The surface our binder covers belongs to a VOC domain-containing protein from Paenibacillus. Its strands present Tyr17, Lys77, Tyr99, Asp102, Trp109 and Met121, bordered by loops at Pro12 to Leu14 and Glu70 to Ser75.

Here is the target: MMNEKEATLIKPELGGYFLYVRDLKKAIQMYCSLFEFPVKEEEVLFGHLYFMPNGIIIDSNDMEGRPIPEWLPVSLKLSTTDINTAFNYVQELGFNIVYGIDRSPIVSWFLFKDPDGNTLMMCEDHK

And here is our starting binder, with two helices facing that surface: SMTEAERRAAIRARIKGLEDDREVFKYIVEYLREKYARTGNPNDAKAKKATEEGIGLIEFRIAAAKAQLQ

This is the structural model for those sequences.
């Protein structure tokens, strides 16, 4: 056990997780609705940053003109108690389904993406 | 004003959740490998690749969270 840790130049804690988007206002509305957070317009910083309560940082800086990838890694896994309701809900919010509901023995799941190509998985566990 | 014990417990709980997610992703990758072998559907292969690459992100997040316990 270390008696006392010396101060380090670089803190080991991560400050957040960047989610890069092209249309900041649209993304804030979509993700705040997805996670059921109120939209707080005063929390936009420097015209391109929005800090969500769950540690996601929505950032539009330097995204204009970048190509939209066909696929990105699944970066977020979400849980639901009703996969069918969630499937309809994400589409109502403006997400696109990229792999429809698959009902495997231990998990039902689907993949969806936002307008910037960020890819998410929704899961209902069947323990 | 979270105590140090509470902070460490929260970090360990987050690591546990990430490890559980990694196991779900590993299951889905193997499931999609078998499904693609049966179907030949390019979307099955694309979903497999995206999920497989997601394991890499999960492993990065686990390592970062473990660093917070040092």
């Amino acid at each position: 056990m270390m008696n006392e840790k010396e101060a380090t130049l670089i803190k080991p804690e991560l400050g957040g997780y960047f989610l890069y988007v092209r249309d900041l206002k649209k993304a804030i509305q979509m993700y705040c609705s997805l996670f059921e957070f109120p939209v707080k317009e005063e929390e936009v910083l420097f015209g391109h940053l929005y800090f969500m309560p769950n540690g996601i940082i929505i950032d539009s800086n330097d995204m204009e003109g970048r190509p939209i990838p066909e696929w990105l890694p699944v970066s977020l896994k979400l849980s639901t108690t009703d996969i069918n309701t969630a499937f309809n809900y994400v589409q109502e919010l403006g997400f696109n389904i990229v792999y429809g509901i698959d009902r495997s023995p231990i998990v039902s799941w689907f993949l969806f993406k936002d307008p910037d190509g960020n890819t998410l998985m929704m899961c209902e566990d069947h323990k | 004003s979270m105590t140090e014990a509470e902070r460490r417990a929260a970090i360990r709980a987050r690591i546990k959740g990430l490890e559980d997610d990694r196991e779900v992703f590993k299951y889905i990758v193997e499931y999609l490998r078998e499904k693609y072998a049966r179907t030949g559907n390019p979307n099955d292969a694309k979903a497999k690749k995206a999920t497989e690459e997601g394991i890499g992100l999960i492993e990065f997040r686990i390592a970062a969270a473990k660093a917070q316990l040092q």

All structures and binding effects are computed rather than measured, so they could be mistaken. Every swap is in the binder and is made on the running best, initially this starting sequence.

## Design 1: positions 14, 47 and 53

Arg14His + Ala47Gln + Glu53Lys is predicted to bind far less tightly than the running best. Originally, Arg14 hydrogen-bonds to the target's Tyr17, Ala47 sits against its Tyr99, and Glu53 against its Pro73. Glutamine might crowd a spot suited to alanine, but the variant has no reliable placement to inspect.

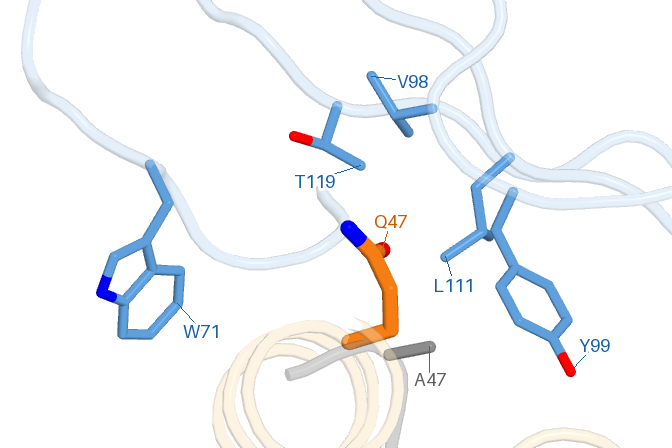
Ala47Gln near the target's Trp71, Val98 and Tyr99, with the old side chain gray, the new one orange and target residues blue. Each close-up shows one of several predicted models, with close polar atoms joined by dashes; the discussion ignores those that don't recur across predictions.

## Design 2: positions 17, 57 and 68

For Gly17Ser + Leu57Ile + Gln68Leu, the predicted change is stronger binding, and we carry all three forward. Binder position 17 makes no lasting contact either way, and Ile57 keeps the target's Pro73 and Ser75. Where Gln68 met only the target's Glu13, leucine also reaches Pro12 and Leu14. That nonpolar contact may help, though no swap is isolated.

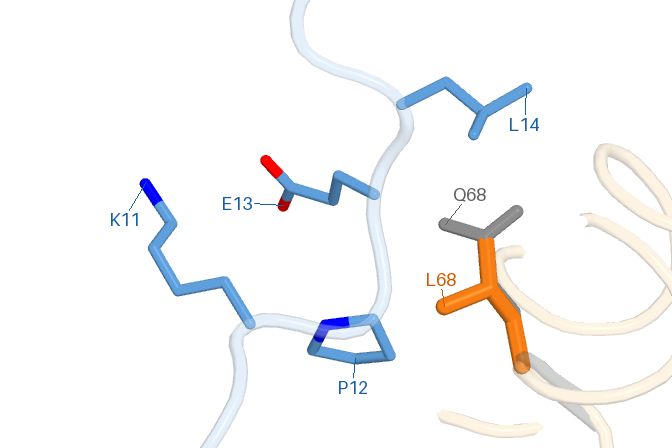
Gln68Leu beside the target's Pro12, Glu13 and Leu14, with the old binder overlaid on the new pose.

## Design 3: positions 31, 46 and 57

Computationally, Tyr31Met + Lys46Arg + Ile57Leu compares unfavorably with the running best. Methionine cannot reproduce Tyr31's hydrogen bond to the target's Asp102. The other swaps alter residues touching the target's Trp71 and Pro73, and with the placement uncertain, we cannot divide the blame.

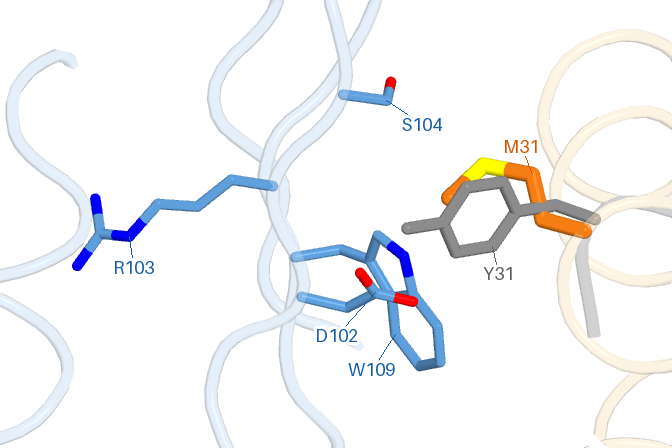
Tyr31Met near the target's Asp102, Ser104 and Trp109.

## Design 4: positions 14, 28 and 68

With Arg14Val + Ile28Met + Leu68Trp applied, predicted binding is greatly reduced. Valine cannot hydrogen-bond to the target's Tyr17, flexible methionine replaces an isoleucine nestled against its Val107, Trp109 and Met121, and tryptophan brings bulk to its Pro12 loop. Any could matter; no dependable pose emerges.

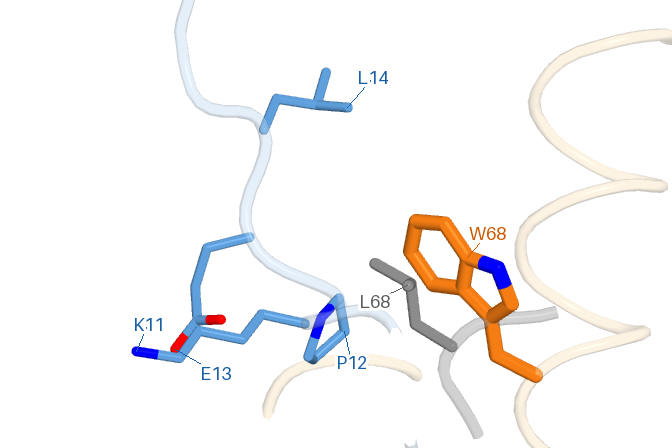
Leu68Trp beside the target's Pro12, Glu13 and Leu14.

## Design 5: position 35

With Lys35Met in place, the binder is predicted to fall far short of the running best. Lys35 hydrogen-bonds to the target's Tyr99 and forms a salt bridge with its Asp102. Methionine has similar reach but no charged amine, which probably explains why the binder no longer settles convincingly.

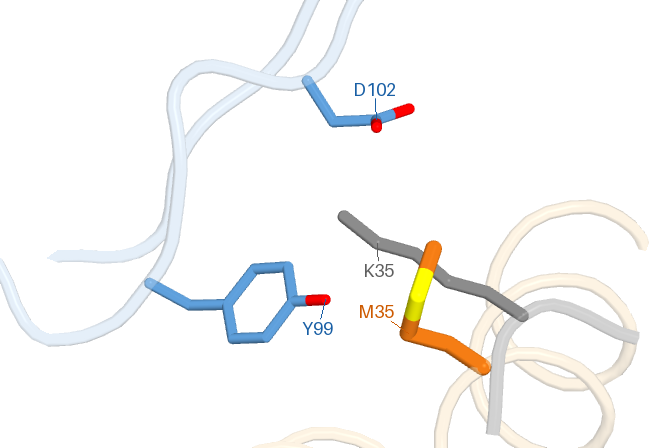
Lys35Met near the target's Tyr99 and Asp102.

## Design 6: positions 7, 61 and 68

Now Arg7Lys + Arg61His + Leu68Ile: predicted binding goes sharply down, and the pose is uncertain. Arg7 only grazes the target's Pro12, whereas Arg61 lies against its Tyr17 and hydrogen-bonds to its Ser75 backbone. Histidine may be too short for that job, though isoleucine could also disturb the fit at 68.

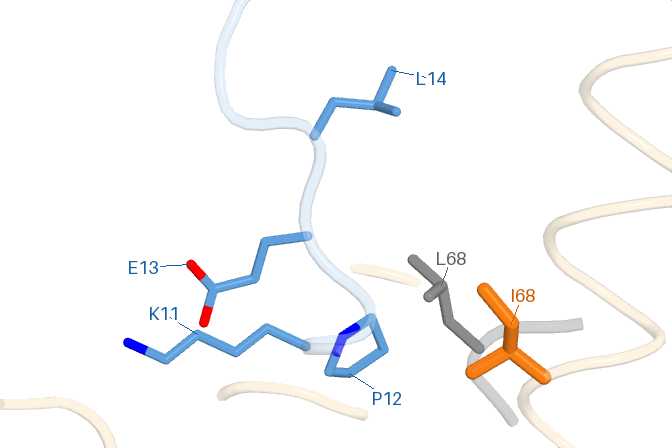
Leu68Ile beside the target's Pro12, Glu13 and Leu14.

## Design 7: positions 14, 21 and 57

The Arg14Tyr + Asp21Ile + Ile57Leu variant is expected to bind much more weakly than the running best. Isoleucine cannot keep Asp21's salt bridge to the target's Lys77, a plausible cost. But the partners of the target's Tyr17 and Pro73 change too, and we have no trustworthy complex to examine.

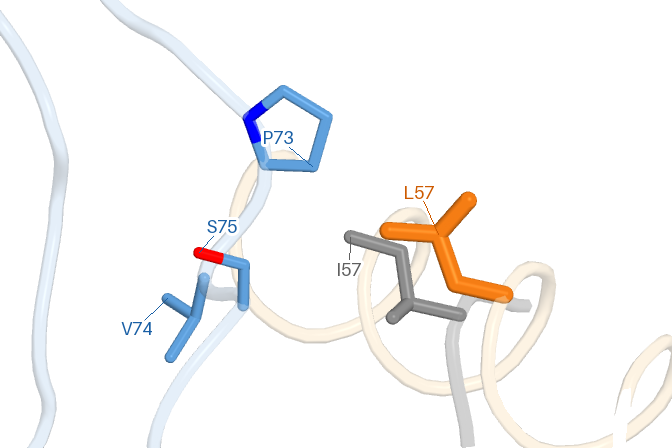
Ile57Leu beside the target's Pro73, Val74 and Ser75.

## Design 8: position 68

For Leu68Ala, the computed change is a decrease in binding. Alanine still touches the target's Pro12 and Glu13 but loses Leu14. Farther away, binder residues Ile28, Tyr31 and Asn43 lose the target's Val107, Ser104 and Tyr99, respectively. Leucine's reach may help seat the whole binder.

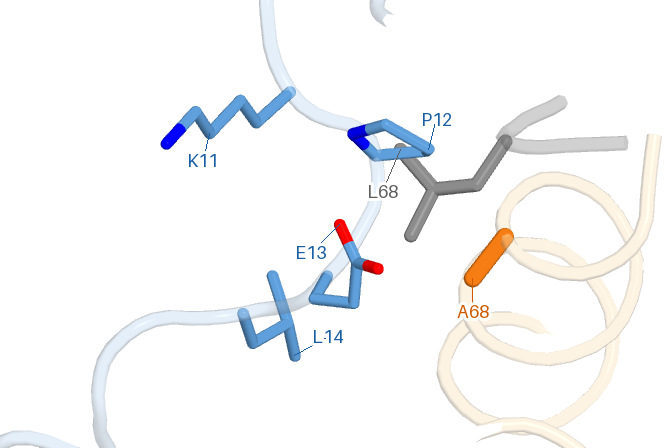
Leu68Ala beside the target's Pro12, Glu13 and Leu14.

## Design 9: positions 31, 61 and 68

Tyr31Asp + Arg61Tyr + Leu68Ile is computed to bind less well than the running best. Aspartate puts a negative charge where tyrosine bonded to the target's Asp102, inviting repulsion. Arg61's bond to the target's Ser75 backbone and Leu68's fit are also at stake, but an unresolved pose leaves the cause open.

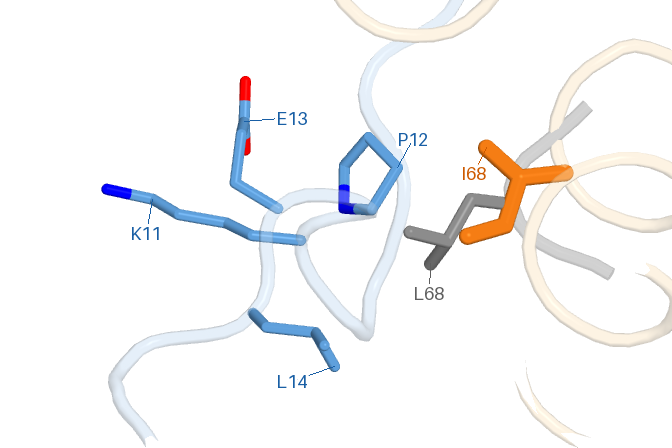
Leu68Ile near the target's Lys11, Pro12, Glu13 and Leu14.

## Design 10: position 25

Apply Phe25Gln, and modelled binding is much reduced. Phe25 rests against the target's Val74, Lys77 and Met121. The variant finds no convincing position, presumably because a polar amide is a poor substitute for a broad ring on this largely greasy patch.

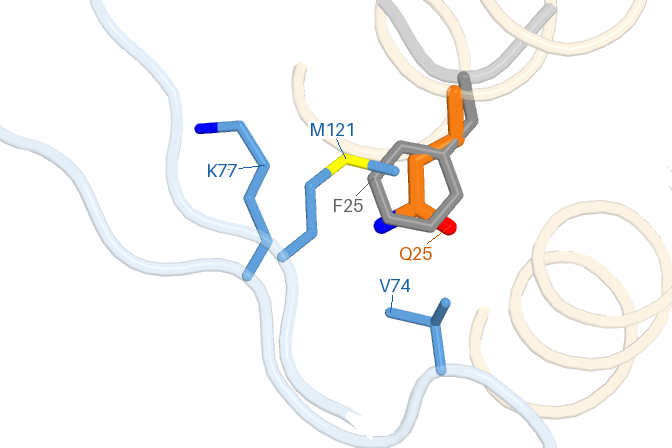
Phe25Gln near the target's Val74, Lys77 and Met121.

## Design 11: position 31

With Tyr31Met alone, the binder is predicted to perform far below the running best, with no dependable pose. Tyrosine offers a ring against the target's Asp102 and Ser104, plus a hydrogen bond to Asp102. Methionine has neither ring nor hydroxyl, so we cannot tell which matters more.

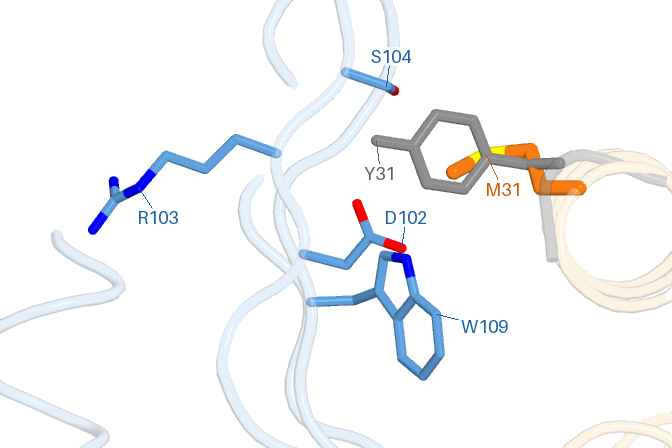
Tyr31Met beside the target's Asp102, Arg103, Ser104 and Trp109.

## Design 12: position 43

Next, Asn43Leu: predicted binding goes up substantially, and this becomes the running best. Asparagine touched the target's Tyr99; leucine keeps that contact and adds Trp71. A nonpolar side chain likely suits these aromatic neighbors better than an amide, which is costly to pull from water.

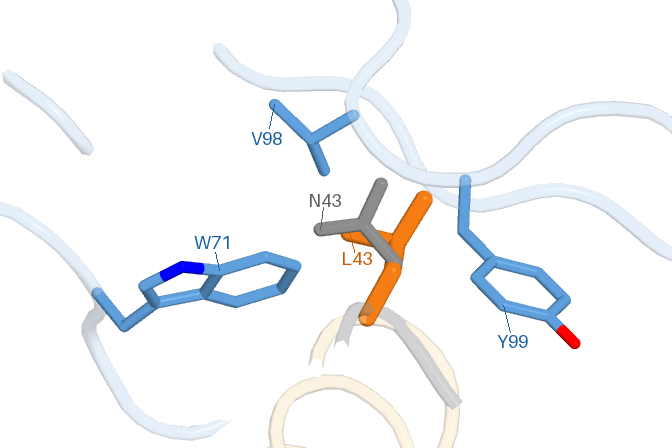
Asn43Leu near the target's Trp71, Val98 and Tyr99.

## Design 13: positions 3, 11 and 57

The Thr3Ser + Ile11Val + Ile57Val variant is predicted to bind more tightly than the running best, so we keep all three swaps. Binder position 3 has no persistent contact, and position 11 loses its faint touch on the target's Pro12. Ile57 lay against the target's Pro73 and Ser75, while valine just brushes Pro73 and Val74. These contacts don't explain the gain.

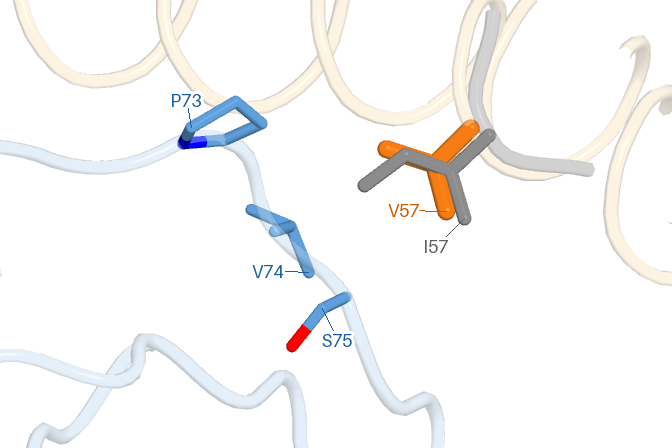
Ile57Val beside the target's Pro73, Val74 and Ser75.

## Design 14: position 44

For Asp44Thr, the predicted effect is weaker binding. Aspartate leans on the target's Tyr99 and hydrogen-bonds to it, whereas threonine hardly reaches it. The binder's Tyr31 gains contact with the target's Trp109, apparently too little compensation.

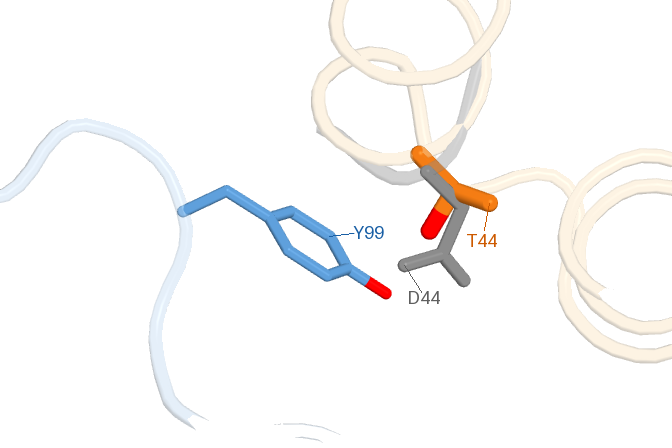
Asp44Thr beside the target's Tyr99.

## Design 15: positions 43, 44 and 46

Computationally, Leu43Tyr + Asp44Glu + Lys46Arg compares very unfavorably with the running best. Positions 43 and 44 still meet the target's Tyr99, hydrogen bond included. Arg46 keeps the target's Trp71 but loses lysine's salt bridge to Glu70. That may contribute, although the contacts hardly explain so large a drop.

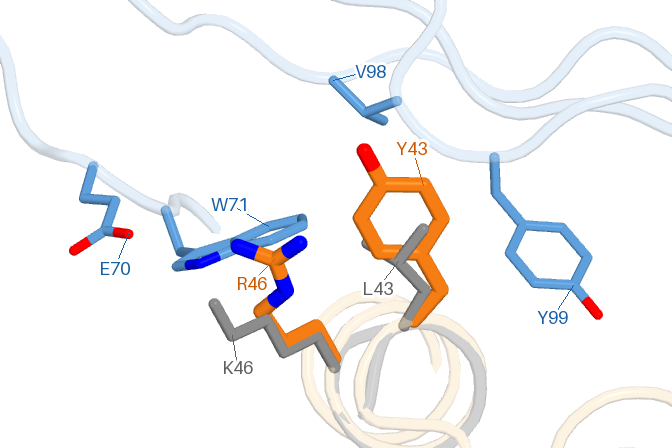
Leu43Tyr + Lys46Arg near the target's Glu70, Trp71 and Tyr99.

## Design 16: positions 10, 57 and 68

With Ala10Arg + Val57Ile + Leu68Ala applied, expected binding is greatly reduced. Binder position 10 stays clear of the target, and Ile57 again lies against the target's Pro73 and Ser75. Ala68 retains only the target's Glu13, giving up Pro12 and Leu14, and the binder's Arg7 also loses Pro12. This echoes design 8, though all three swaps may contribute.

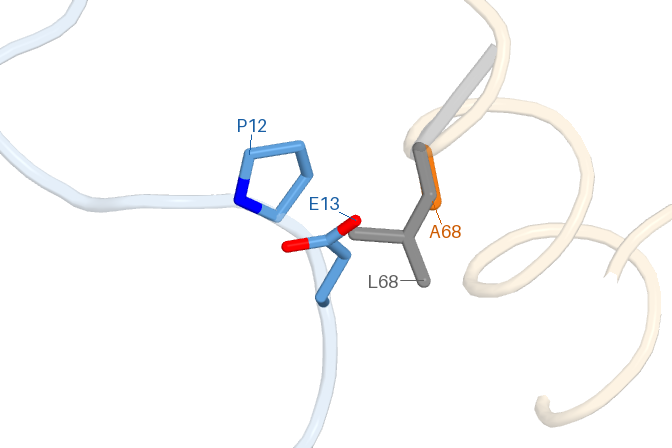
Leu68Ala beside the target's Pro12 and Glu13, with the old binder overlaid on the new pose.

## What this target wants

The overall best is design 13, predicted to bind far better than the start, with a confidently modelled interface. It carries Thr3Ser + Ile11Val + Gly17Ser + Asn43Leu + Leu57Val + Gln68Leu.

Its sequence is: SMSEAERRAAVRARIKSLEDDREVFKYIVEYLREKYARTGNPLDAKAKKATEEGIGVIEFRIAAAKALLQ

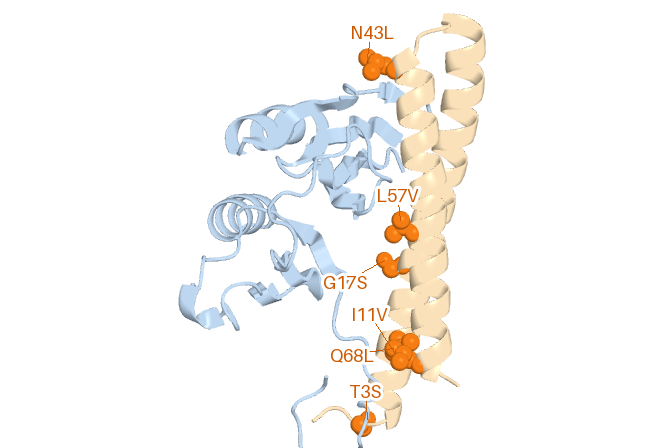
The final complex, with the target pale blue, the binder pale orange and side chains that differ from the start as orange spheres.

The predictions favor nonpolar side chains at three binder positions: an aromatic ring at 25 against the target's Val74 and Met121, leucine at 43 beside its Tyr99, and leucine at 68 reaching its Pro12 to Leu14 loop. They also favor polar partners for the target's Tyr99 and Asp102, supplied by the binder's Tyr31, Lys35 and Asp44.

Less certainly, since they changed only in combinations, they favor keeping the binder's Ile28 on the target's Trp109, Arg61 at its Ser75 backbone, and Asp21 and Lys46 paired with its Lys77 and Glu70.

What they disfavor is making position 25 polar, shrinking position 68 to alanine, or giving up the hydrogen bonds and salt bridge around the target's Tyr99 and Asp102.